# Mutations in a minibinder against a Chlorobaculum nucleotidyltransferase family protein

The target is a nucleotidyltransferase family protein from Chlorobaculum.

Target sequence: MEIPLDMLRTICKECSVRKLSIVGSIARGDEGPESDVDLLVEFKRQGSPLRQYMETKKRFEKLFHRKVDLIERSAMRNKRFEASVLQDEKVIYEA

Starting binder sequence: SKELLKDIKDALKFVAKVLPGKDGKKIKKDAEKIKGSPLEIVEFVVKKMAESIKKAEKNKKEFISNEARSLFGAFELQLEVLKKEEKEKKKKN

Here is the predicted structure of the unmutated complex.
């Protein structure tokens, strides 16, 4: 899958993303043509957290033309981790 | 504010989709009936999502997606913001 990095960086800046990674099947290279995009995100705190999450998800869905599973890194840290998620992470943006 | 209520409404559609069984749809329906502040609505949603997540974690046949946990986290942070704002209002004479 080809990633439009310039537009991705613009979204990250506008949505106050500190770090963004691809995880899951796309990170492993075993996705199908219609696979969801799994993104692992760390936000900088800004404004309404609920708006930030929903707007970021919507903008990435528009960018990738697919469903995006937007996963906050903090939501995974204190729960059971999916080992493949952490093992396969590919960092694609870091502020 | 008017924008926050819209954000909550949009997010409730997502709550209905990400929780197992009928929990998400029930939370959305009940939250929509609350005639109160954004604080009251978000507090209710956080409480009910937490209960649903705990139930699913005890039930090996149900999984809580990372999406559901992330949406829950966003609601929790929003509740923190709203509580801080309410506390600051009460401290002013």

Every statement about binding rests on a predicted interface, so structures and outcomes alike are computed rather than measured.

## Round 1: D7E+E57K

With D7E in helix 1 and E57K in helix 3, predicted binding is about the same as for the starting design. The binder's Asp7 forms a salt bridge with the target's Arg51, whereas the longer Glu7 touches that arginine without bridging to it. Binder position 57 has no steady target contact with either charge. The lost bridge appears dispensable, and the starting design is retained.

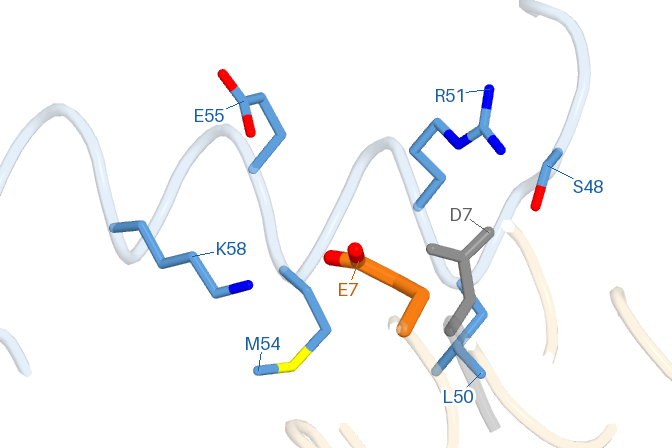
D7E is shown near target Leu50, Arg51 and Met54, with the old side chain gray, the new one orange and target residues blue. Only one of the repeated predictions is pictured each time, with dashes for its possible hydrogen bonds; only those that persist from model to model count as bonds in the text.

## Round 2: A74I

A74I, in helix 4, performs on a par with the starting design in silico. Isoleucine keeps alanine's contacts with target Leu50 and Tyr53 and also reaches target Glu72. Nearby, binder Arg69 meets target Phe81, but binder Ser70 loses target Tyr53. These gains and losses may cancel, and the mutation is not kept.

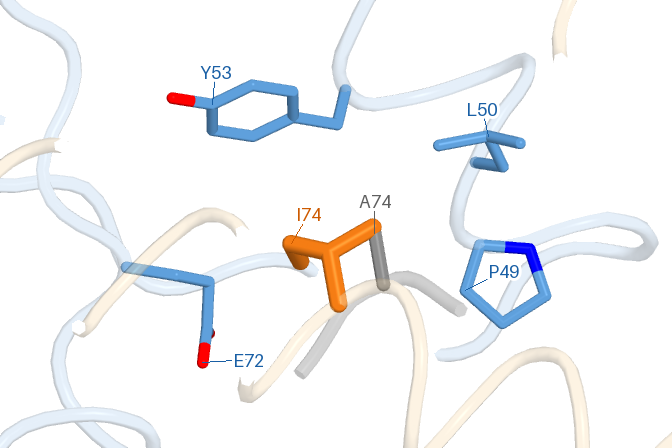
A74I is shown with target Pro49, Leu50, Tyr53 and Glu72.

## Round 3: D7T+F75M

D7T+F75M leaves predicted binding essentially unchanged and is not carried forward. The binder's Thr7 gives up the salt bridge but lies against target Leu50, Arg51 and Met54. In binder helix 4, Met75 covers target Leu50 as phenylalanine does, suggesting that a sizeable nonpolar side chain can serve here without being aromatic.

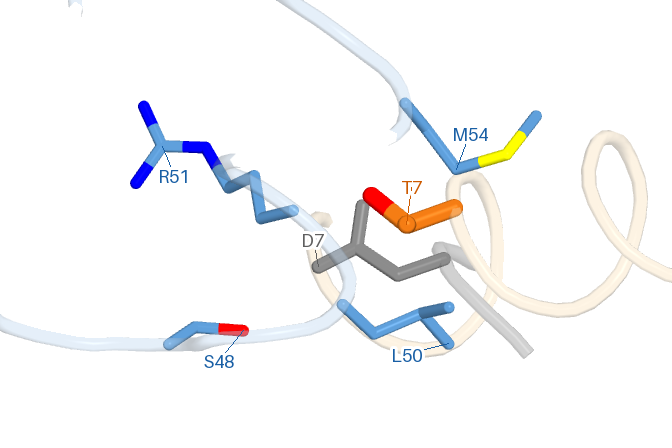
D7T is shown with target Ser48, Leu50, Arg51 and Met54.

## Round 4: Q78W+V81F

The helix 4 variant Q78W+V81F is expected to be a far weaker binder and is discarded. In the starting design, Gln78 hydrogen bonds to the target's Ser48 and the backbone of its Leu50, while binder Val81 rests on target Pro49. The variant cannot be placed reliably on the target. Lost hydrogen bonds and crowding by the rings are plausible causes, but neither mutation is tested alone.

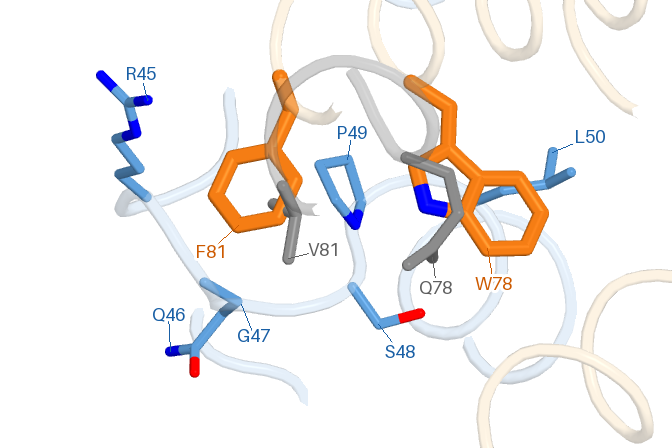
Q78W+V81F is shown with the target stretch from Arg45 to Leu50.

## Round 5: L4S+L71F

Combining L4S in helix 1 with L71F in helix 4 makes no appreciable difference to predicted binding. Binder position 4 loses a marginal contact with target Ser48, while Phe71 of the binder keeps target Tyr53 and adds Met54. Binder Glu67 gains a hydrogen bond to the target's Leu70 backbone, but binder Glu3 and Ala11 lose their packing against target Arg51 and Met54, respectively. The exchange seems even, and the starting design stays.

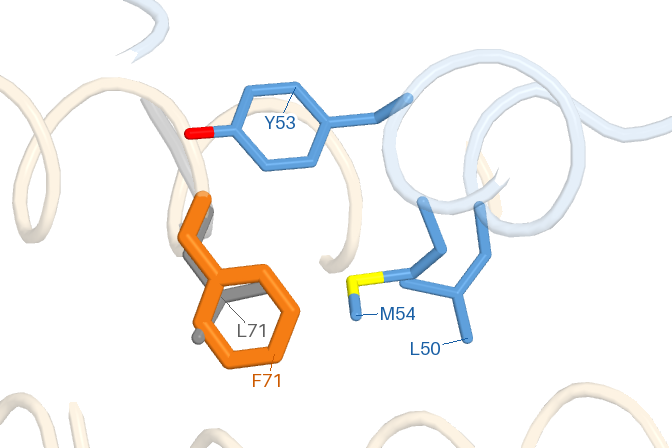
L71F is shown with target Leu50, Tyr53 and Met54.

## Round 6: E67V

E67V, in helix 4, outperforms the starting design in silico. The binder's Glu67 forms a salt bridge with target Lys57 but also holds its negative charge close to Asp69, on a target strand. Valine keeps the contact with that aspartate and carries no charge. Relief of repulsion probably outweighs the loss of both the bridge and binder Glu3's packing against target Arg51. This variant becomes the best design so far.

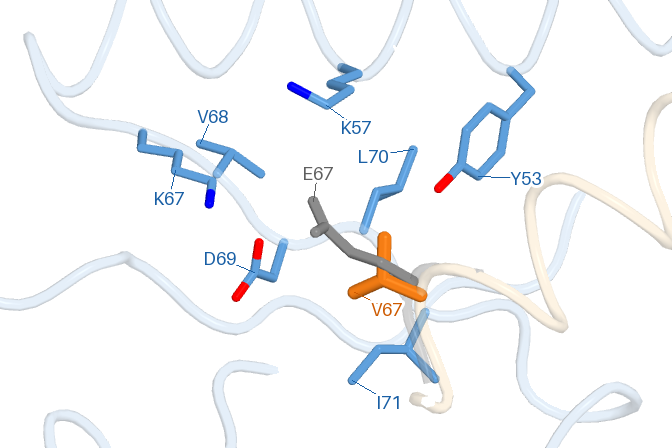
E67V is shown with target Tyr53, Lys57, Asp69 and Ile71.

## Round 7: D10E+F75K

Predicted binding is far weaker when D10E+F75K is added to the best design so far, and the pair is dropped. Beforehand, binder Asp10 in helix 1 only grazes target Met54, and binder Phe75 lies against target Leu50. The variant yields no trustworthy bound structure. Placing a charged lysine against leucine is the likelier cause, although D10E cannot be excluded.

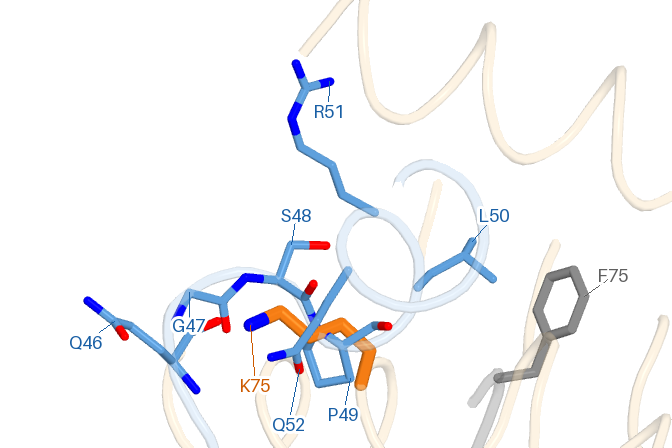
F75K is shown near target Pro49, Leu50 and Arg51, with the variant laid onto the earlier design's pose.

## Round 8: K6Q+N66Y

K6Q+N66Y underperforms the best design so far in silico and is set aside. In binder helix 1, Gln6 removes a positive charge from the neighbourhood of target Lys58. In helix 4, Tyr66 touches the same target residues as asparagine does in the E67V design: Ile71, Met76 and Phe81. Binder Glu3 also regains its packing against target Arg51. These contacts do not explain the decline.

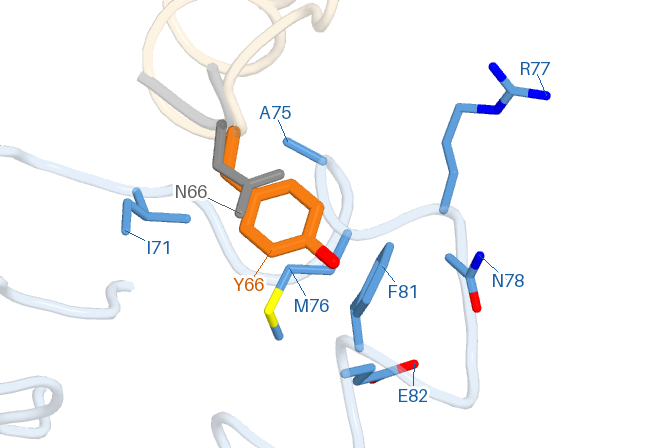
N66Y is shown with target Ile71, Met76, Arg77, Asn78 and Phe81.

## Round 9: D10F+S70R

D10F+S70R makes predicted binding much weaker and is rejected. The small Ser70 of binder helix 4 sits against target Tyr53, Ile71 and Glu72, hydrogen bonding to the backbone of the last. Arginine loses that bond and forms a salt bridge with target Asp69, while binder Phe10 settles on target Met54.

The binder shifts, gaining contacts that include a salt bridge from its Glu76 to target Arg77, but its Phe14 leaves target Lys57 and its Asn66 leaves target Ile71. Arginine may be too large for the serine's site, though D10F could contribute.

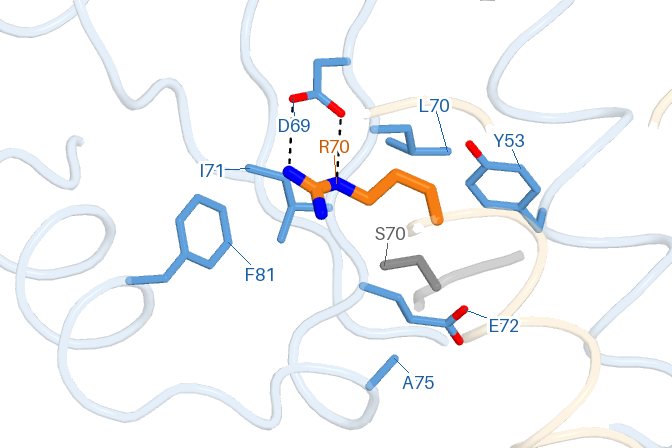
S70R is shown with target Tyr53, Asp69, Ile71, Glu72 and Phe81.

## Round 10: V67A

On its own, V67A underperforms by a wide margin in silico. Alanine loses valine's contact with target Asp69 and only brushes target Tyr53, while binder Gln78 loses its packing against target Ser48. Removing the charge at binder position 67 thus seems insufficient, as the side chain apparently must also fill space. Valine stays.

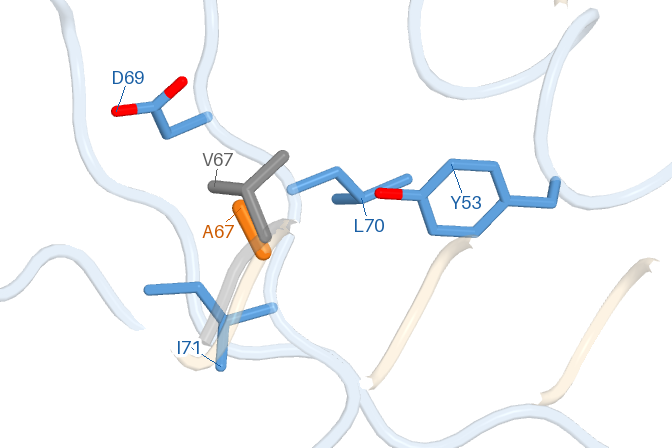
V67A is shown with target Tyr53, Asp69, Leu70 and Ile71.

## Round 11: N66E

With N66E, the design is expected to be a stronger binder. Glutamate preserves the contacts with target Ile71, Met76 and Phe81, adds Asn78, and hydrogen bonds to the backbone of Arg77 and Asn78 in a target loop. A carboxylate is a good acceptor for exposed backbone NH groups, which may explain its advantage, since neither asparagine nor tyrosine makes these bonds. E67V+N66E is now the best design so far.

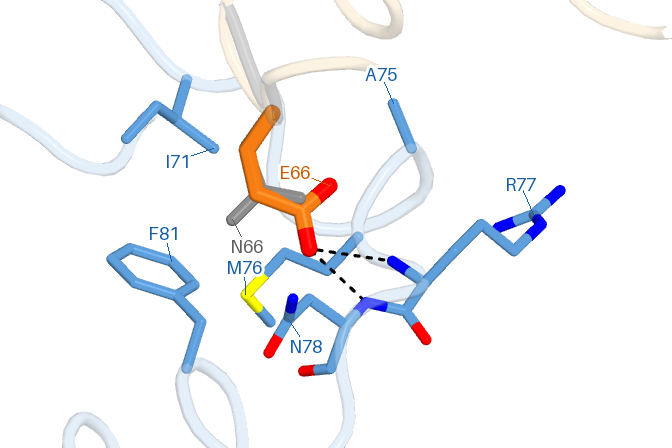
N66E is shown with target Ile71, Met76, Arg77, Asn78 and Phe81.

## Round 12: V67A+F75T

Predicted binding is far weaker with V67A+F75T, and neither mutation is kept. Binder Ala67 again loses target Asp69. The small, polar Thr75 of the binder scarcely reaches target Leu50, which also loses contact with binder Ala74. Because V67A alone is already very costly, the share due to F75T is unclear.

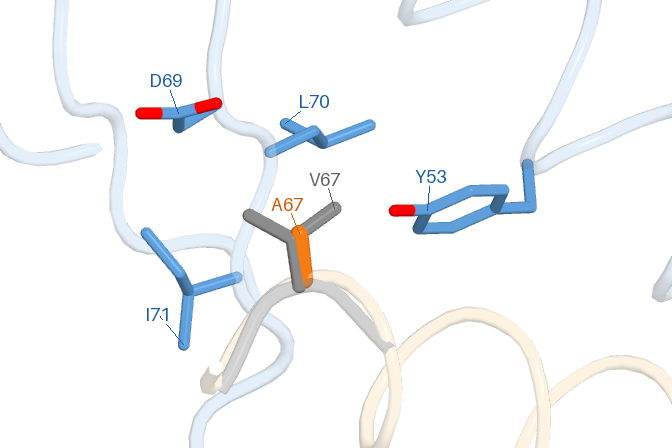
V67A is shown among target Tyr53, Asp69, Leu70 and Ile71.

## Round 13: F14W+V67Y

The F14W+V67Y variant is expected to be a weaker binder than the best design so far and is not retained. In binder helix 1, Trp14 keeps target Lys57 and adds the target's Met54 and Lys67. Binder Tyr67 keeps target Asp69 and adds Tyr53 and Lys57. The broader contact does not account for the result, though one or both larger side chains may fit awkwardly.

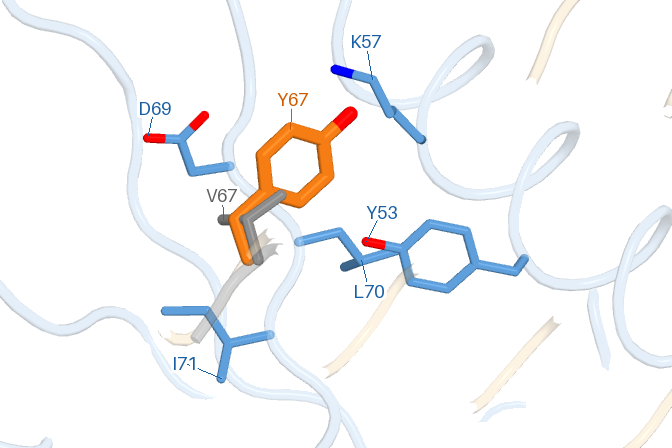
V67Y is shown with target Tyr53, Lys57 and Asp69.

## Round 14: E40D

E40D, in helix 3, roughly matches the best design so far in silico. Neither glutamate nor aspartate steadily contacts the target here, and the charge is conserved, which probably explains the lack of effect. The binder keeps Glu40.

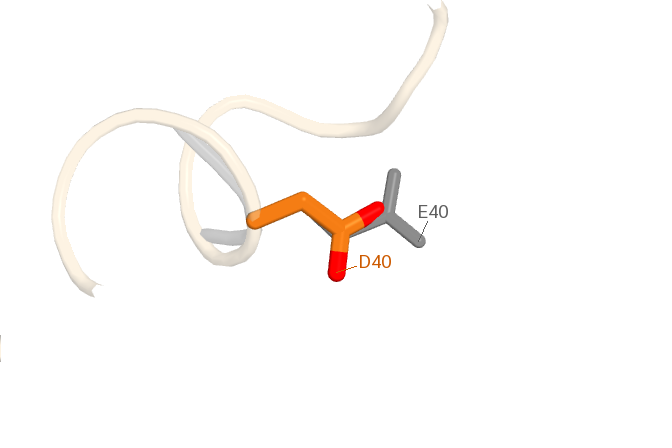
E40D is shown with no target residue close enough to be drawn.

## Round 15: D7A+R69Y

D7A+R69Y gives stronger predicted binding. Binder Ala7 touches target Arg51 as aspartate does, and Tyr69 in binder helix 4 takes over arginine's contact with target Arg77. Binder Glu57 gains a salt bridge to that same Arg77, while binder Glu3 loses its bridge to target Arg51. Removing a positive charge beside the target's Arg77 may favor the new pairing, but the mutations' effects cannot be separated. Both join the best design so far.

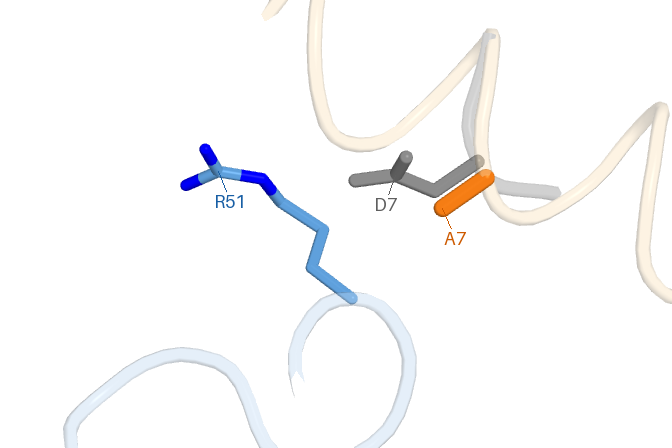
D7A is shown with target Arg51.

## Round 16: S70D+F72W

The helix 4 pair S70D+F72W greatly underperforms in silico and is discarded. Beforehand, binder Ser70 hydrogen bonds to the target's Glu72 backbone, and binder Phe72 only skims target Arg77. No dependable binding arrangement emerges for the variant. Aspartate may disrupt that bond and bring an unfavorable charge near the target glutamate, although the bulky tryptophan could also interfere.

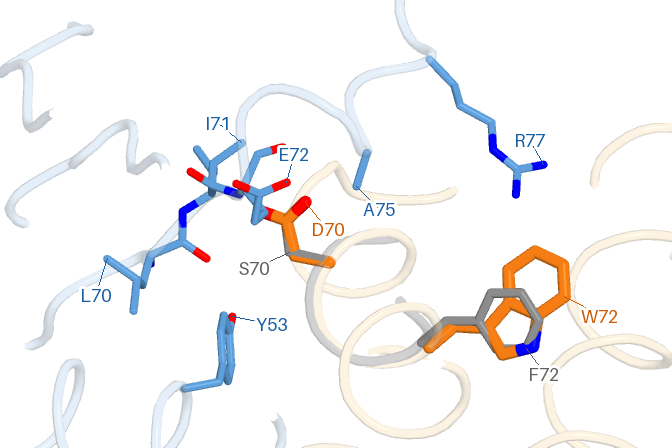
S70D+F72W is shown near target Tyr53, Ile71, Glu72 and Arg77, with the variant laid onto the earlier design's pose.

## Round 17: F14L

Predicted binding holds about steady with F14L. Leucine lies against target Lys57 just as phenylalanine does, suggesting that this contact needs no aromatic ring. The mutation is not adopted.

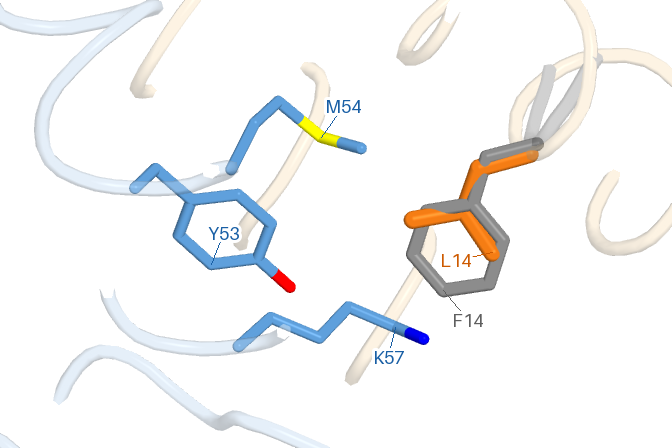
F14L is shown with target Tyr53, Met54 and Lys57.

## The final design: D7A+N66E+E67V+R69Y

The best design overall comes from round 15 and carries D7A+N66E+E67V+R69Y. Its interface is modelled with confidence, and its predicted binding is far stronger than that of the starting design.

Final binder sequence: SKELLKAIKDALKFVAKVLPGKDGKKIKKDAEKIKGSPLEIVEFVVKKMAESIKKAEKNKKEFISEVAYSLFGAFELQLEVLKKEEKEKKKKN

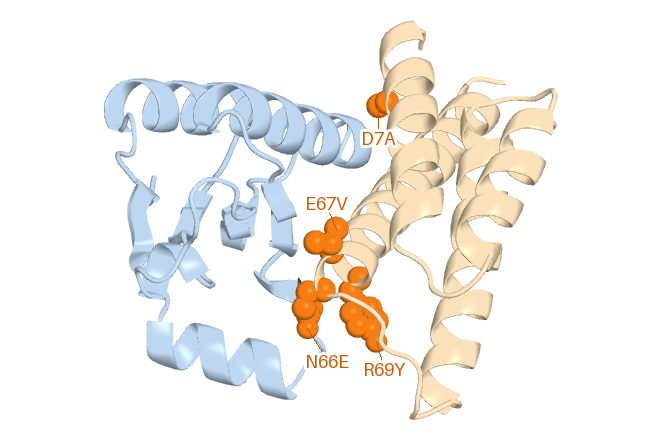
The final complex is shown with the target pale blue, the binder pale orange and the side chains of D7A+N66E+E67V+R69Y as orange spheres.

The predictions favor an interface carried mainly by binder helix 4. The clearest preferences are glutamate at position 66, to hydrogen bond to the target's loop backbone at Arg77 and Asn78, and an uncharged side chain of valine's size at 67, beside target Asp69. Paired mutations suggest keeping binder Ser70 and Gln78 for their hydrogen bonds to the target backbone, a large nonpolar residue at 75 against target Leu50, and valine at 81 against target Pro49. Binder Tyr69 and Ala7 are favored together. Helix 1 appears more permissive, tolerating several residues at position 7 and leucine at 14.

The predictions disfavor glutamate or alanine at binder position 67. With less certainty, because the evidence comes from pairs, they also disfavor tyrosine at 66 or 67, charged residues at 70, lysine at 75, and large aromatics at 78 and 81. Overall, they favor side chains that fit the available space and engage the target's backbone over those that simply add bulk or salt bridges.